# Designing a nanobody against a RelE/StbE family toxin

The target is a RelE/StbE family addiction module toxin from Parabacteroides, possibly one domain of it.

Target sequence: MVKLVWTTCARKQLKNIKQYYKEMASEKVAMSIILQIQQTAQLLTDQPCLGKLEPALINEPEGFRSIIEGNYKIVYWVEKNTIRIVTVFDTRQAPDKLKNLFNL

Starting nanobody, numbered sequentially along the chain: QVQLVESGGGLVQAGGSLRLSCAASGNIFGVYRVGWYRQTPGSQRELVATILAIDGNYAGNTNYVDSVKGRFTISGDNAKNTVYLQMSSLKPEDTAVYYCNLQRVDEDDLELYDYWGQGTQVTVSS

Backbone model:
């Protein structure tokens, strides 16, 4: 069974997303968005290569992939039987900001 | 602490109809998604349909796999806390064990939690 692991950075991004929508709309809207992100990420346990290779990170040896959910890009890579979610990136930001999160 | 009980399966001839029920009980609150999945022996579970719920009110945000669009309808009964899958124009390829699933994110740790029923057999004869 392929395991799904959320890194500390990715979990922090989920908390930031929840807080943003809680303030801008409601806790129920925030939780609905988090549910959608989590459900889309769960698809990766059945289909690890569902996401496309991430263009902003194409030169990285890990082979980062991403899948879209709403305004967010779930960025991950596959290590044997583990899928590591490394960030949840707001697609309304410039792609260079994704490179900057990896300090590259 | 969340329990799901499916019912309504059985044997039906091709072209026929069935209605599956998923009764939910336990501590169910907040935002969650109820779905129907199906599985044949030797295959992975396939998503069939989902419906969004908020505090036991089924909001009508529904999704269907392409193979059942126009034939299956997912709905909810708020008073009974029950989700239905109305299946019509049934085909032999719809034969499977149908499972009810509830997915909820915990408000504190933001982890996804899955709850599954025991499944109900649907058999469509030619």
């Amino acid at each position: 069974m392929v395991k799904l692991v959320w890194t500390t950075c990715a979990r922090k991004q989920l908390k930031n997303i929840k807080q943003y929508y809680k303030e801008m709309a409601s806790e129920k809207v925030a939780m609905s968005i988090i549910l959608q992100i989590q459900q889309t990420a769960q698809l990766l346990t059945d289909q690890p290569c569902l996401g496309k290779l991430e263009p902003a990170l194409i030169n990285e040896p890990e082979g980062f992939r991403s899948i879209i959910e709403g305004n967010y890009k779930i960025v991950y890579w596959v290590e044997k039987n583990t899928i590591r979610i490394v960030t949840v990136f707001d697609t309304r930001q410039a792609p260079d900001k994704l490179k900057n999160l990896f300090n590259l | 602490q969340v329990q799901l009980v499916e019912s309504g399966g059985g044997l039906v001839q091709a072209g026929g109809s069935l209605r599956l029920s998923c009764a939910a009980s336990g501590n169910i609150f907040g935002v969650y998604r109820v779905g129907w999945y199906r599985q044949t022996p030797g295959s992975q579970r396939e998503l069939v349909a989902t419906i969004l719920a908020i505090d036991g009110n089924y909001a009508g945000n529904t999704n269907y796999v392409d193979s059942v669009k126009g034939r299956f309808t997912i709905s909810g009964d708020n008073a009974k806390n029950t989700v239905y899958l109305q299946m019509s124009s049934l085909k032999p390829e719809d034969t499977a064990v149908y499972y009810c699933n509830l997915q909820r994110v915990d408000e504190d740790d933001l982890e996804l939690y899955d709850y599954w029923g025991q499944g109900t057999q649907v058999t469509v004869s030619s």

All structures and changes in binding described here are computed predictions, not measurements.

## 1. What do R33L and L112T do together?

The binder's Arg33, in CDR1, hydrogen-bonds to target Gln39, and its Leu112, in CDR3, rests against target Gln38 and Gln42. Predicted affinity increases, and this becomes the running best. The pose shifts: Leu33 meets target Leu35 and Gln39, Thr112 only grazes target Gln38, and binder Leu52 and Asn61 reach target Gln36. Pairing two leucines plausibly helps, but neither mutation can be credited alone.

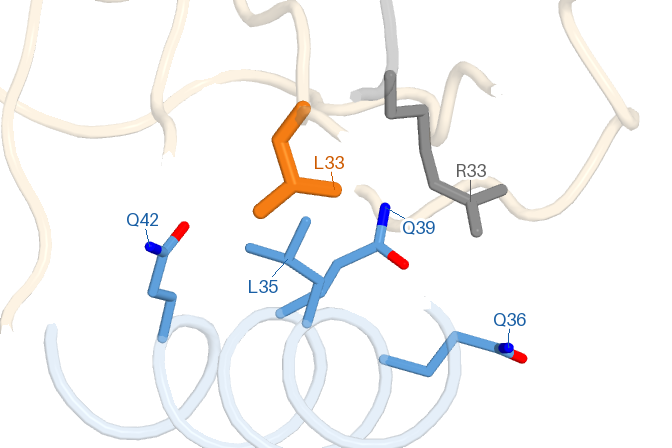
R33L beside target Leu35, Gln36, Gln39 and Gln42, with the old side chain gray, the new one orange and target residues blue. Here and below, any dashes link polar atoms that lie close in one sampled model; the text counts only contacts that most of the models share.

## 2. How do Y32F and T50G fare?

Binder Tyr32, in CDR1, brushes target Leu35, while Thr50, in CDR2, hydrogen-bonds to target Gln39. The pair comes out behind in the prediction. Phe32 remains peripheral, and Gly50 hardly reaches Gln39. Losing the threonine's hydrogen bond is a likely cost, though the two mutations are not separated.

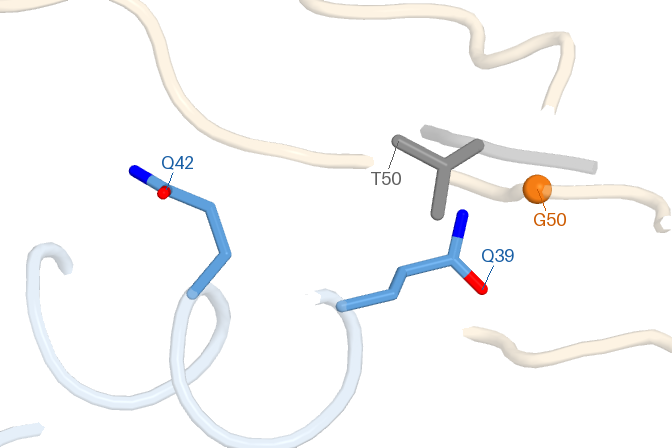
T50G with target Gln39 and Gln42.

## 3. What follows from V31I and L110R?

Binder Val31, in CDR1, lies against target Lys28, Met31, Ser32 and Leu35. Leu110, in CDR3, contacts target Leu14 and Lys15, and its backbone hydrogen-bonds to target Gln38. The pair is predicted to be strongly deleterious, and no reliable pose emerges. Arginine may be repelled by Lys15, but isoleucine's extra bulk could also contribute.

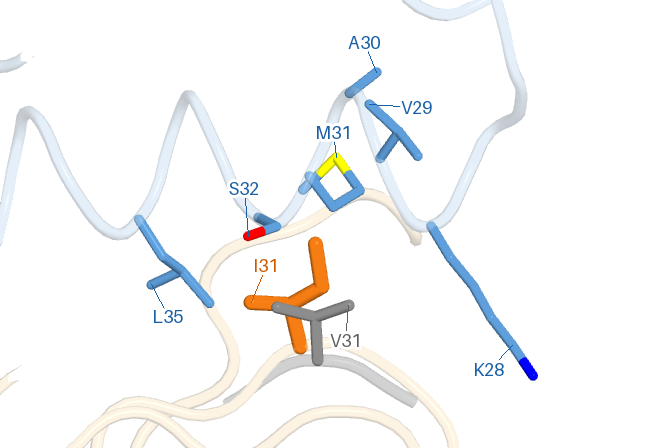
V31I laid onto the earlier pose, near target Lys28, Met31, Ser32 and Leu35.

## 4. What is the effect of L33Y?

Binder Leu33 sits against target Leu35 and Gln39. With tyrosine there, predicted affinity decreases. Tyr33 keeps both partners and adds target Gln36, while binder Leu52 loses its contact with that same glutamine. The larger ring may be displacing a useful neighbor.

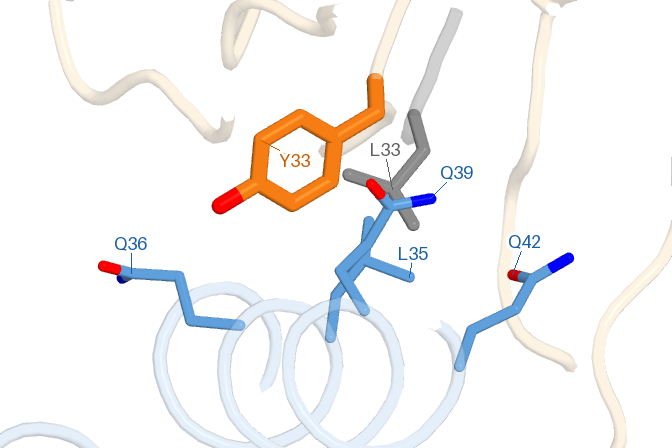
L33Y among target Leu35, Gln36, Gln39 and Gln42.

## 5. How does the design respond to L110A?

Binder Leu110 lays its side chain against target Leu14 and Lys15. The alanine variant comes out far behind in the prediction, and the model cannot place it reliably. Alanine can still make backbone hydrogen bonds, so lost nonpolar contact is a plausible cause, although that need not make leucine the only option.

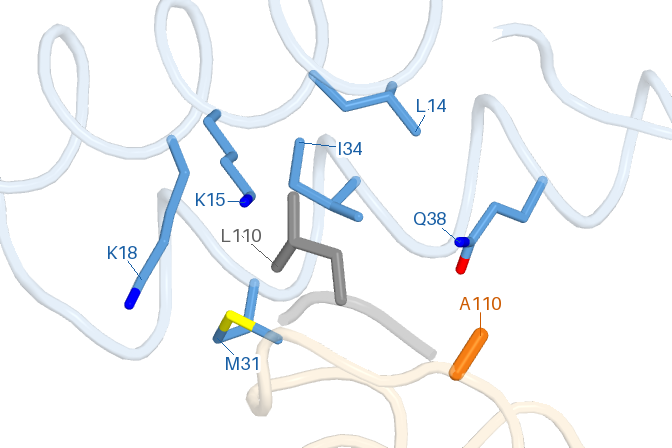
L110A laid onto the earlier pose, near target Leu14, Lys15, Lys18, Met31, Ile34 and Gln38.

## 6. What about Y32W with L110P?

Binder Tyr32 skims target Leu35, and Leu110 touches target Leu14, Lys15 and Gln38. The combination is predicted to be about neutral, so the running best stands. Trp32 stays marginal and Pro110 only brushes target Arg11, while binder Val105 gains target Gln38 and Glu107 gains target Lys15. Proline may reshape CDR3 so that neighbors compensate, though tryptophan's part is unknown.

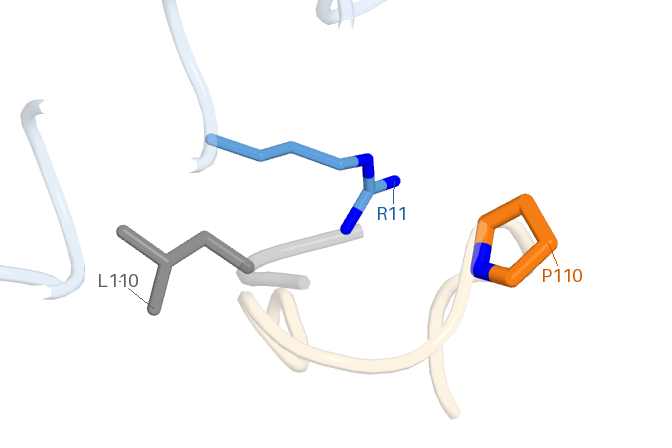
L110P near target Arg11, with the old binder laid onto the new pose.

## 7. Where do L33Q and T112N lead?

Binder Leu33 contacts target Leu35 and Gln39, whereas Thr112 scarcely meets target Gln38. Predicted affinity decreases sharply, and the complex has no dependable pose. Glutamine is close to leucine in size but polar, so it may be a poor partner for Leu35. An effect of Asn112 cannot be excluded.

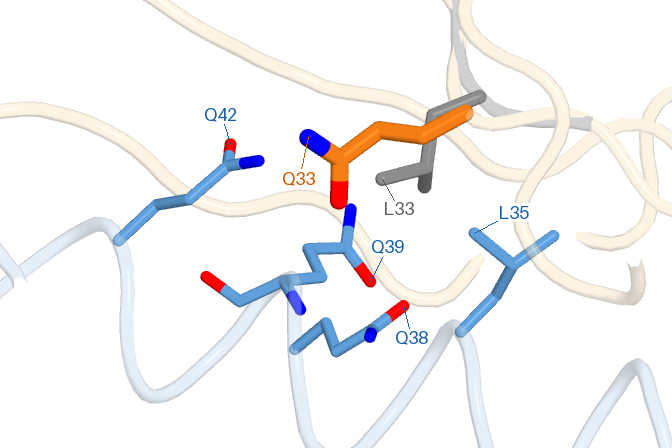
L33Q laid onto the earlier pose, beside target Leu35, Gln38, Gln39 and Gln42.

## 8. What happens with L33K and V34M?

Binder Leu33 leans on target Leu35 and Gln39, and its CDR1 neighbor Val34 has no lasting target contact. These mutations are predicted to be strongly deleterious, leaving the binding mode uncertain. Lysine would put a charge beside a hydrophobic residue, and methionine might disturb the nanobody's own packing.

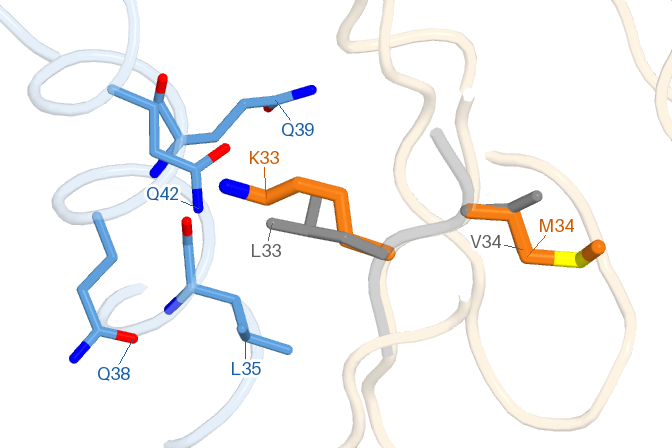
L33K and V34M laid onto the earlier pose, with target Leu35, Gln38, Gln39 and Gln42.

## 9. How does L33Y behave alongside D109E?

Binder Leu33 touches target Leu35 and Gln39, while Asp109, in CDR3, lightly meets target Arg11 and Lys15. The pair comes out far behind in the prediction, without a trustworthy pose. L33Y alone costs less in trial 4, which suggests that the longer acid at 109 adds to the harm despite keeping its charge.

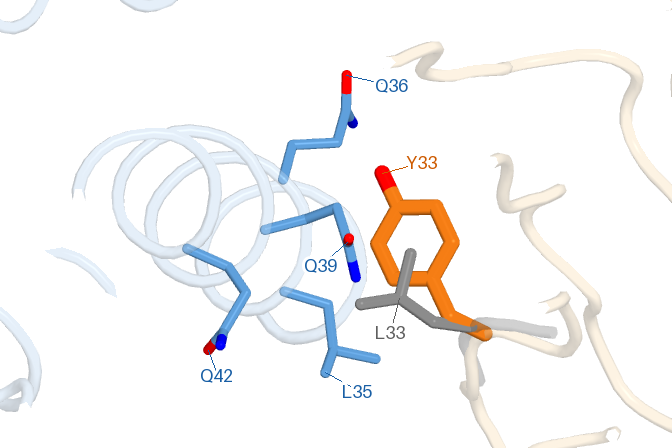
L33Y with target Leu35, Gln36, Gln39 and Gln42.

## 10. What comes of D55E and E107D?

Binder Asp55, in CDR2, forms a salt bridge with target Lys28. Glu107, in CDR3, hydrogen-bonds through its backbone to target Lys18 and lies near the like charge of target Glu27. The pair is predicted to be beneficial and joins the running best.

Glu55 rests against Lys28 without the salt bridge, and binder Ile54 regains contact with that lysine. Asp107 keeps both the backbone bond and the nearby like charge. A better fit around Lys28 may help, but the contacts do not show which mutation matters.

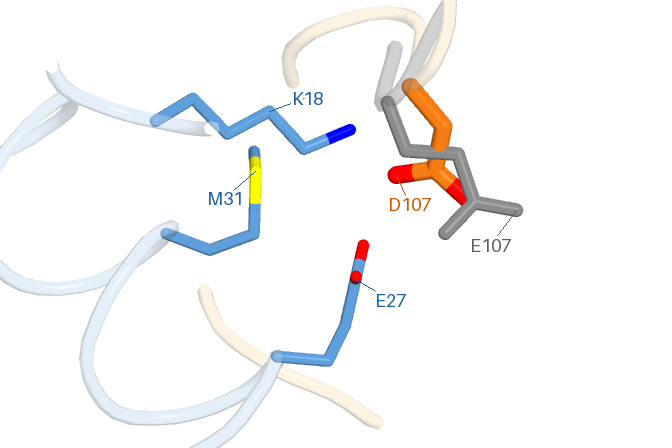
E107D near target Lys18, Glu27 and Met31.

## 11. What does Y32W do by itself?

Binder Tyr32 still makes only slight contact with target Leu35. Predicted affinity decreases steeply. Trp32 adds no real contact, and although the framework gains some, binder Val31 loses target Lys28 and Leu33 loses target Leu35. The bulky ring may unsettle CDR1. The neutral result in trial 6 comes with Pro110 and a different background, so the effect seems to depend on context.

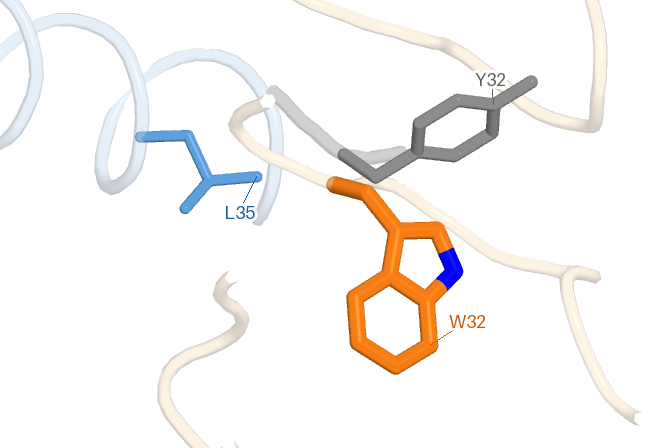
Y32W next to target Leu35.

## 12. How do L33R and L52G affect the interface?

Binder Leu33 contacts target Leu35 and Gln39, and Leu52, in CDR2, covers target Leu35 and Gln36. The variant comes out far behind in the prediction. The pose moves: Arg33 meets target Gln42, Gly52 just grazes target Gln39, and binder Val31 leaves target Lys28, Met31 and Ser32. Removing both leucines probably weakens the hold around Leu35.

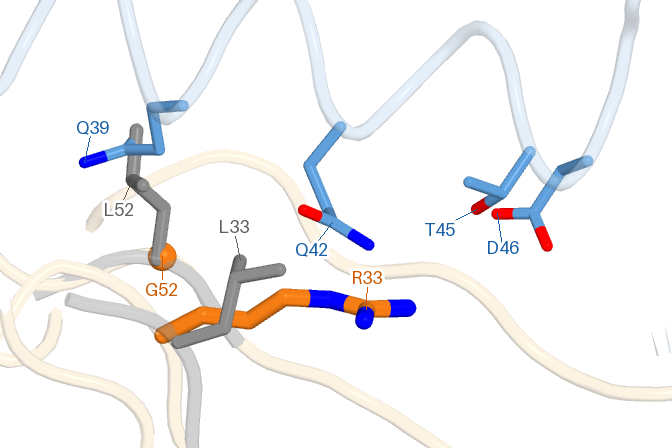
L33R and L52G near target Gln39, Gln42, Thr45 and Asp46, with the old binder laid onto the new pose.

## 13. What results from L33R and D107E?

Binder Leu33 adjoins target Leu35 and Gln39, while Asp107 bonds through its backbone to target Lys18, near target Glu27. Restoring both starting residues is predicted to be strongly deleterious, and no convincing pose appears. Glu107 is compatible with earlier designs, so suspicion falls more on arginine beside Leu35, without proof.

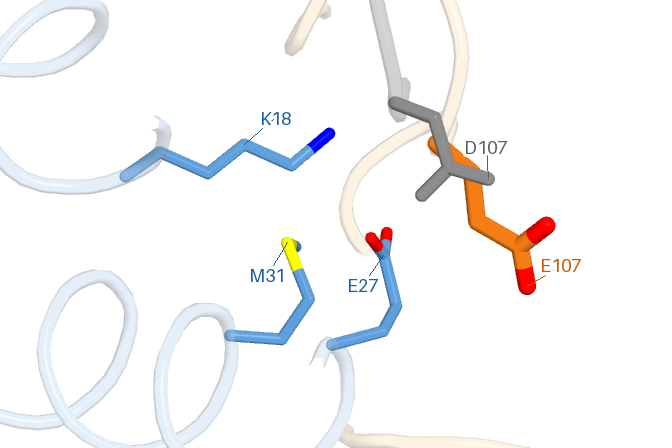
D107E laid onto the earlier pose, near target Lys18, Glu27 and Met31.

## 14. How do T50E and I51L turn out?

In CDR2, binder Thr50 hydrogen-bonds to target Gln39 through both side chain and backbone, and Ile51 brushes the same residue. Predicted affinity decreases greatly, with no settled pose. Glutamate is longer, charged and lacks threonine's hydroxyl donor, so it may not fit against Gln39. Leu51 could share the blame.

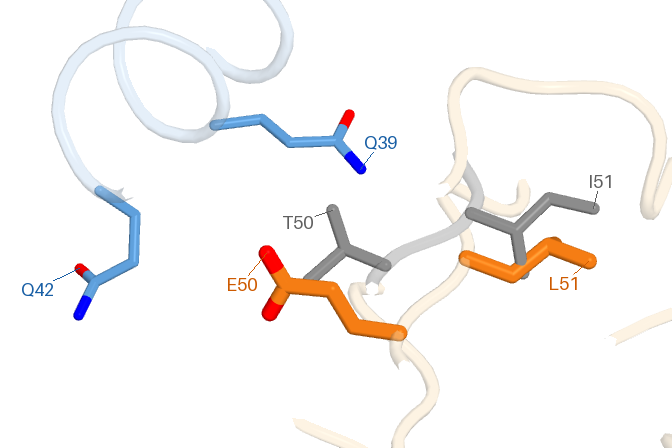
T50E and I51L with target Gln39 and Gln42.

## 15. What if L33R is paired with E55D?

Binder Leu33 meets target Leu35 and Gln39, and Glu55 lies along target Lys28. This pair comes out far behind in the prediction and cannot be placed with confidence. Arg33 is common to trials 12, 13 and 15, which suggests that it suits this design poorly, though it is never tested alone.

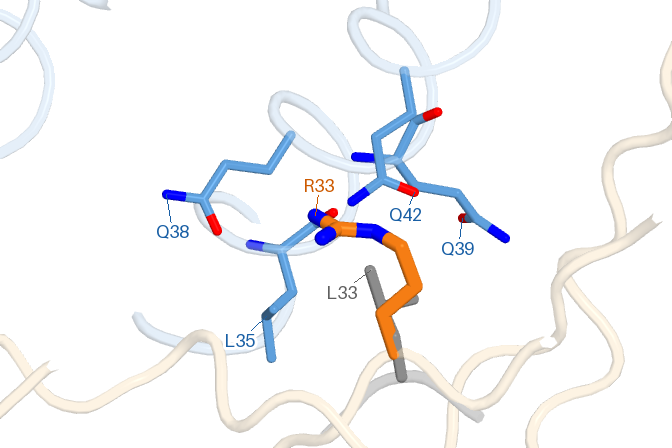
L33R laid onto the earlier pose, beside target Leu35, Gln38, Gln39 and Gln42.

## 16. What does V31Y change?

Binder Val31 touches Lys28, Met31, Ser32 and Leu35 on a target helix. Predicted affinity increases, and Tyr31 enters the running best. Its contacts narrow to target Met31 and Leu35, while binder Ile54 picks up target Ser32 and Leu52 picks up target Gln39. Binder Leu33 loses Leu35. The broad ring probably covers this hydrophobic patch better than valine does.

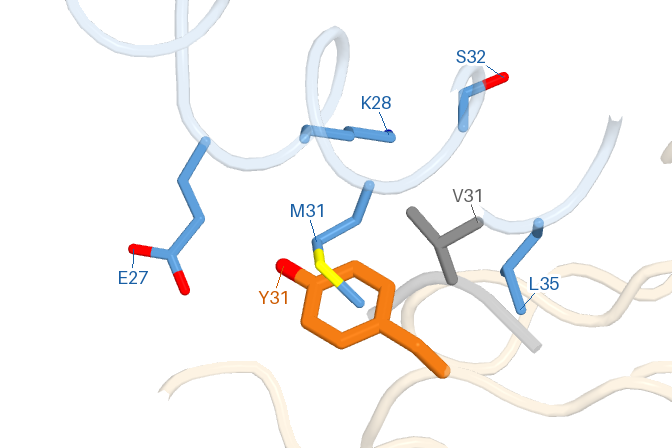
V31Y among target Glu27, Lys28, Met31, Ser32 and Leu35.

## 17. What do Y31V and E55D do together?

Binder Tyr31 covers target Met31 and Leu35, and Glu55 rests against target Lys28. The pair is predicted to be strongly deleterious. Val31 recovers its old contacts and Asp55 its salt bridge, but binder Leu52 loses target Gln39 and Tyr37 loses target Met1. Giving up the ring likely explains part of the drop, and the restored salt bridge does not make up for it.

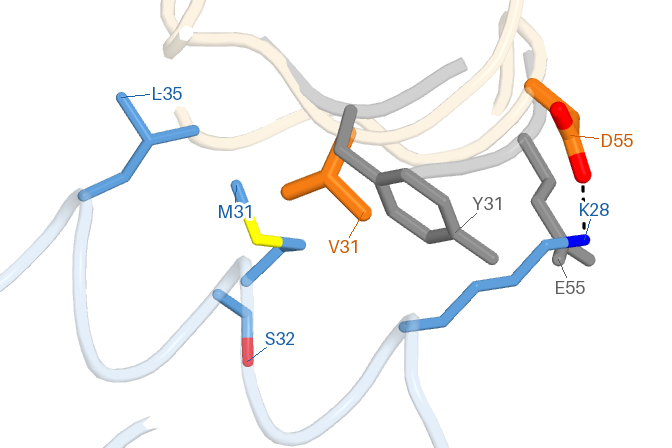
Y31V and E55D near target Lys28, Met31, Ser32 and Leu35, with the old binder laid onto the new pose.

## The resulting design

The best design overall comes from trial 16 and carries V31Y, R33L, D55E, E107D and L112T. It comes out far ahead of the start in the prediction, with a confidently modelled interface.

Final sequence: QVQLVESGGGLVQAGGSLRLSCAASGNIFGYYLVGWYRQTPGSQRELVATILAIEGNYAGNTNYVDSVKGRFTISGDNAKNTVYLQMSSLKPEDTAVYYCNLQRVDDDDLETYDYWGQGTQVTVSS

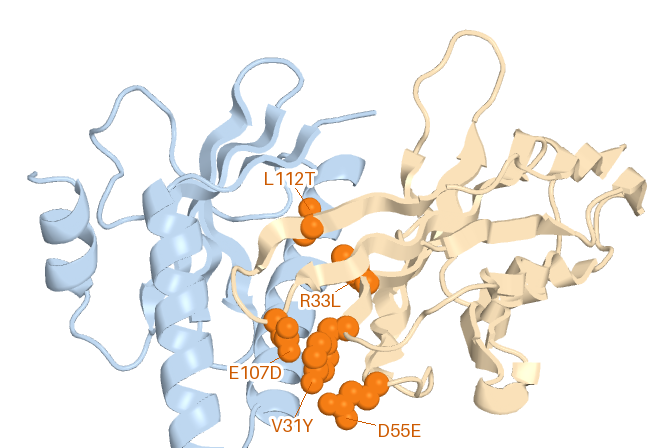
The whole final complex, with the target pale blue, the binder pale orange and side chains that differ from the start as orange spheres.

## What does this target want from a binder?

The predictions favor hydrophobic cover for target Met31 and Leu35, supplied by binder Tyr31, Leu52, Ile54 and Val105. Tyrosine at 31 is the only gain traced to a single mutation. Beside target Gln39, they favor leucine at binder position 33 and a small hydrogen-bonding threonine at 50.

In CDR3, binder Leu110 covers target Leu14, Lys15, Met31 and Ile34. Alanine is disfavored there, while proline is tolerated in one combination. Glu55 and Asp107 are favored as a pair, near target Lys28 and Lys18 respectively, with no need for a salt bridge at 55.

The binder's framework also contributes, though no trial mutates these positions: Tyr37, Gln44 and Trp116 meet target Met1, and Leu47 meets target Gln42 and Leu43.

The predictions argue against tyrosine at binder position 33 and against tryptophan alone at 32. With less certainty, because the mutations come in pairs, they also argue against polar or charged residues at 33, glycine or glutamate at 50, glycine at 52, glutamate at 109 and arginine at 110.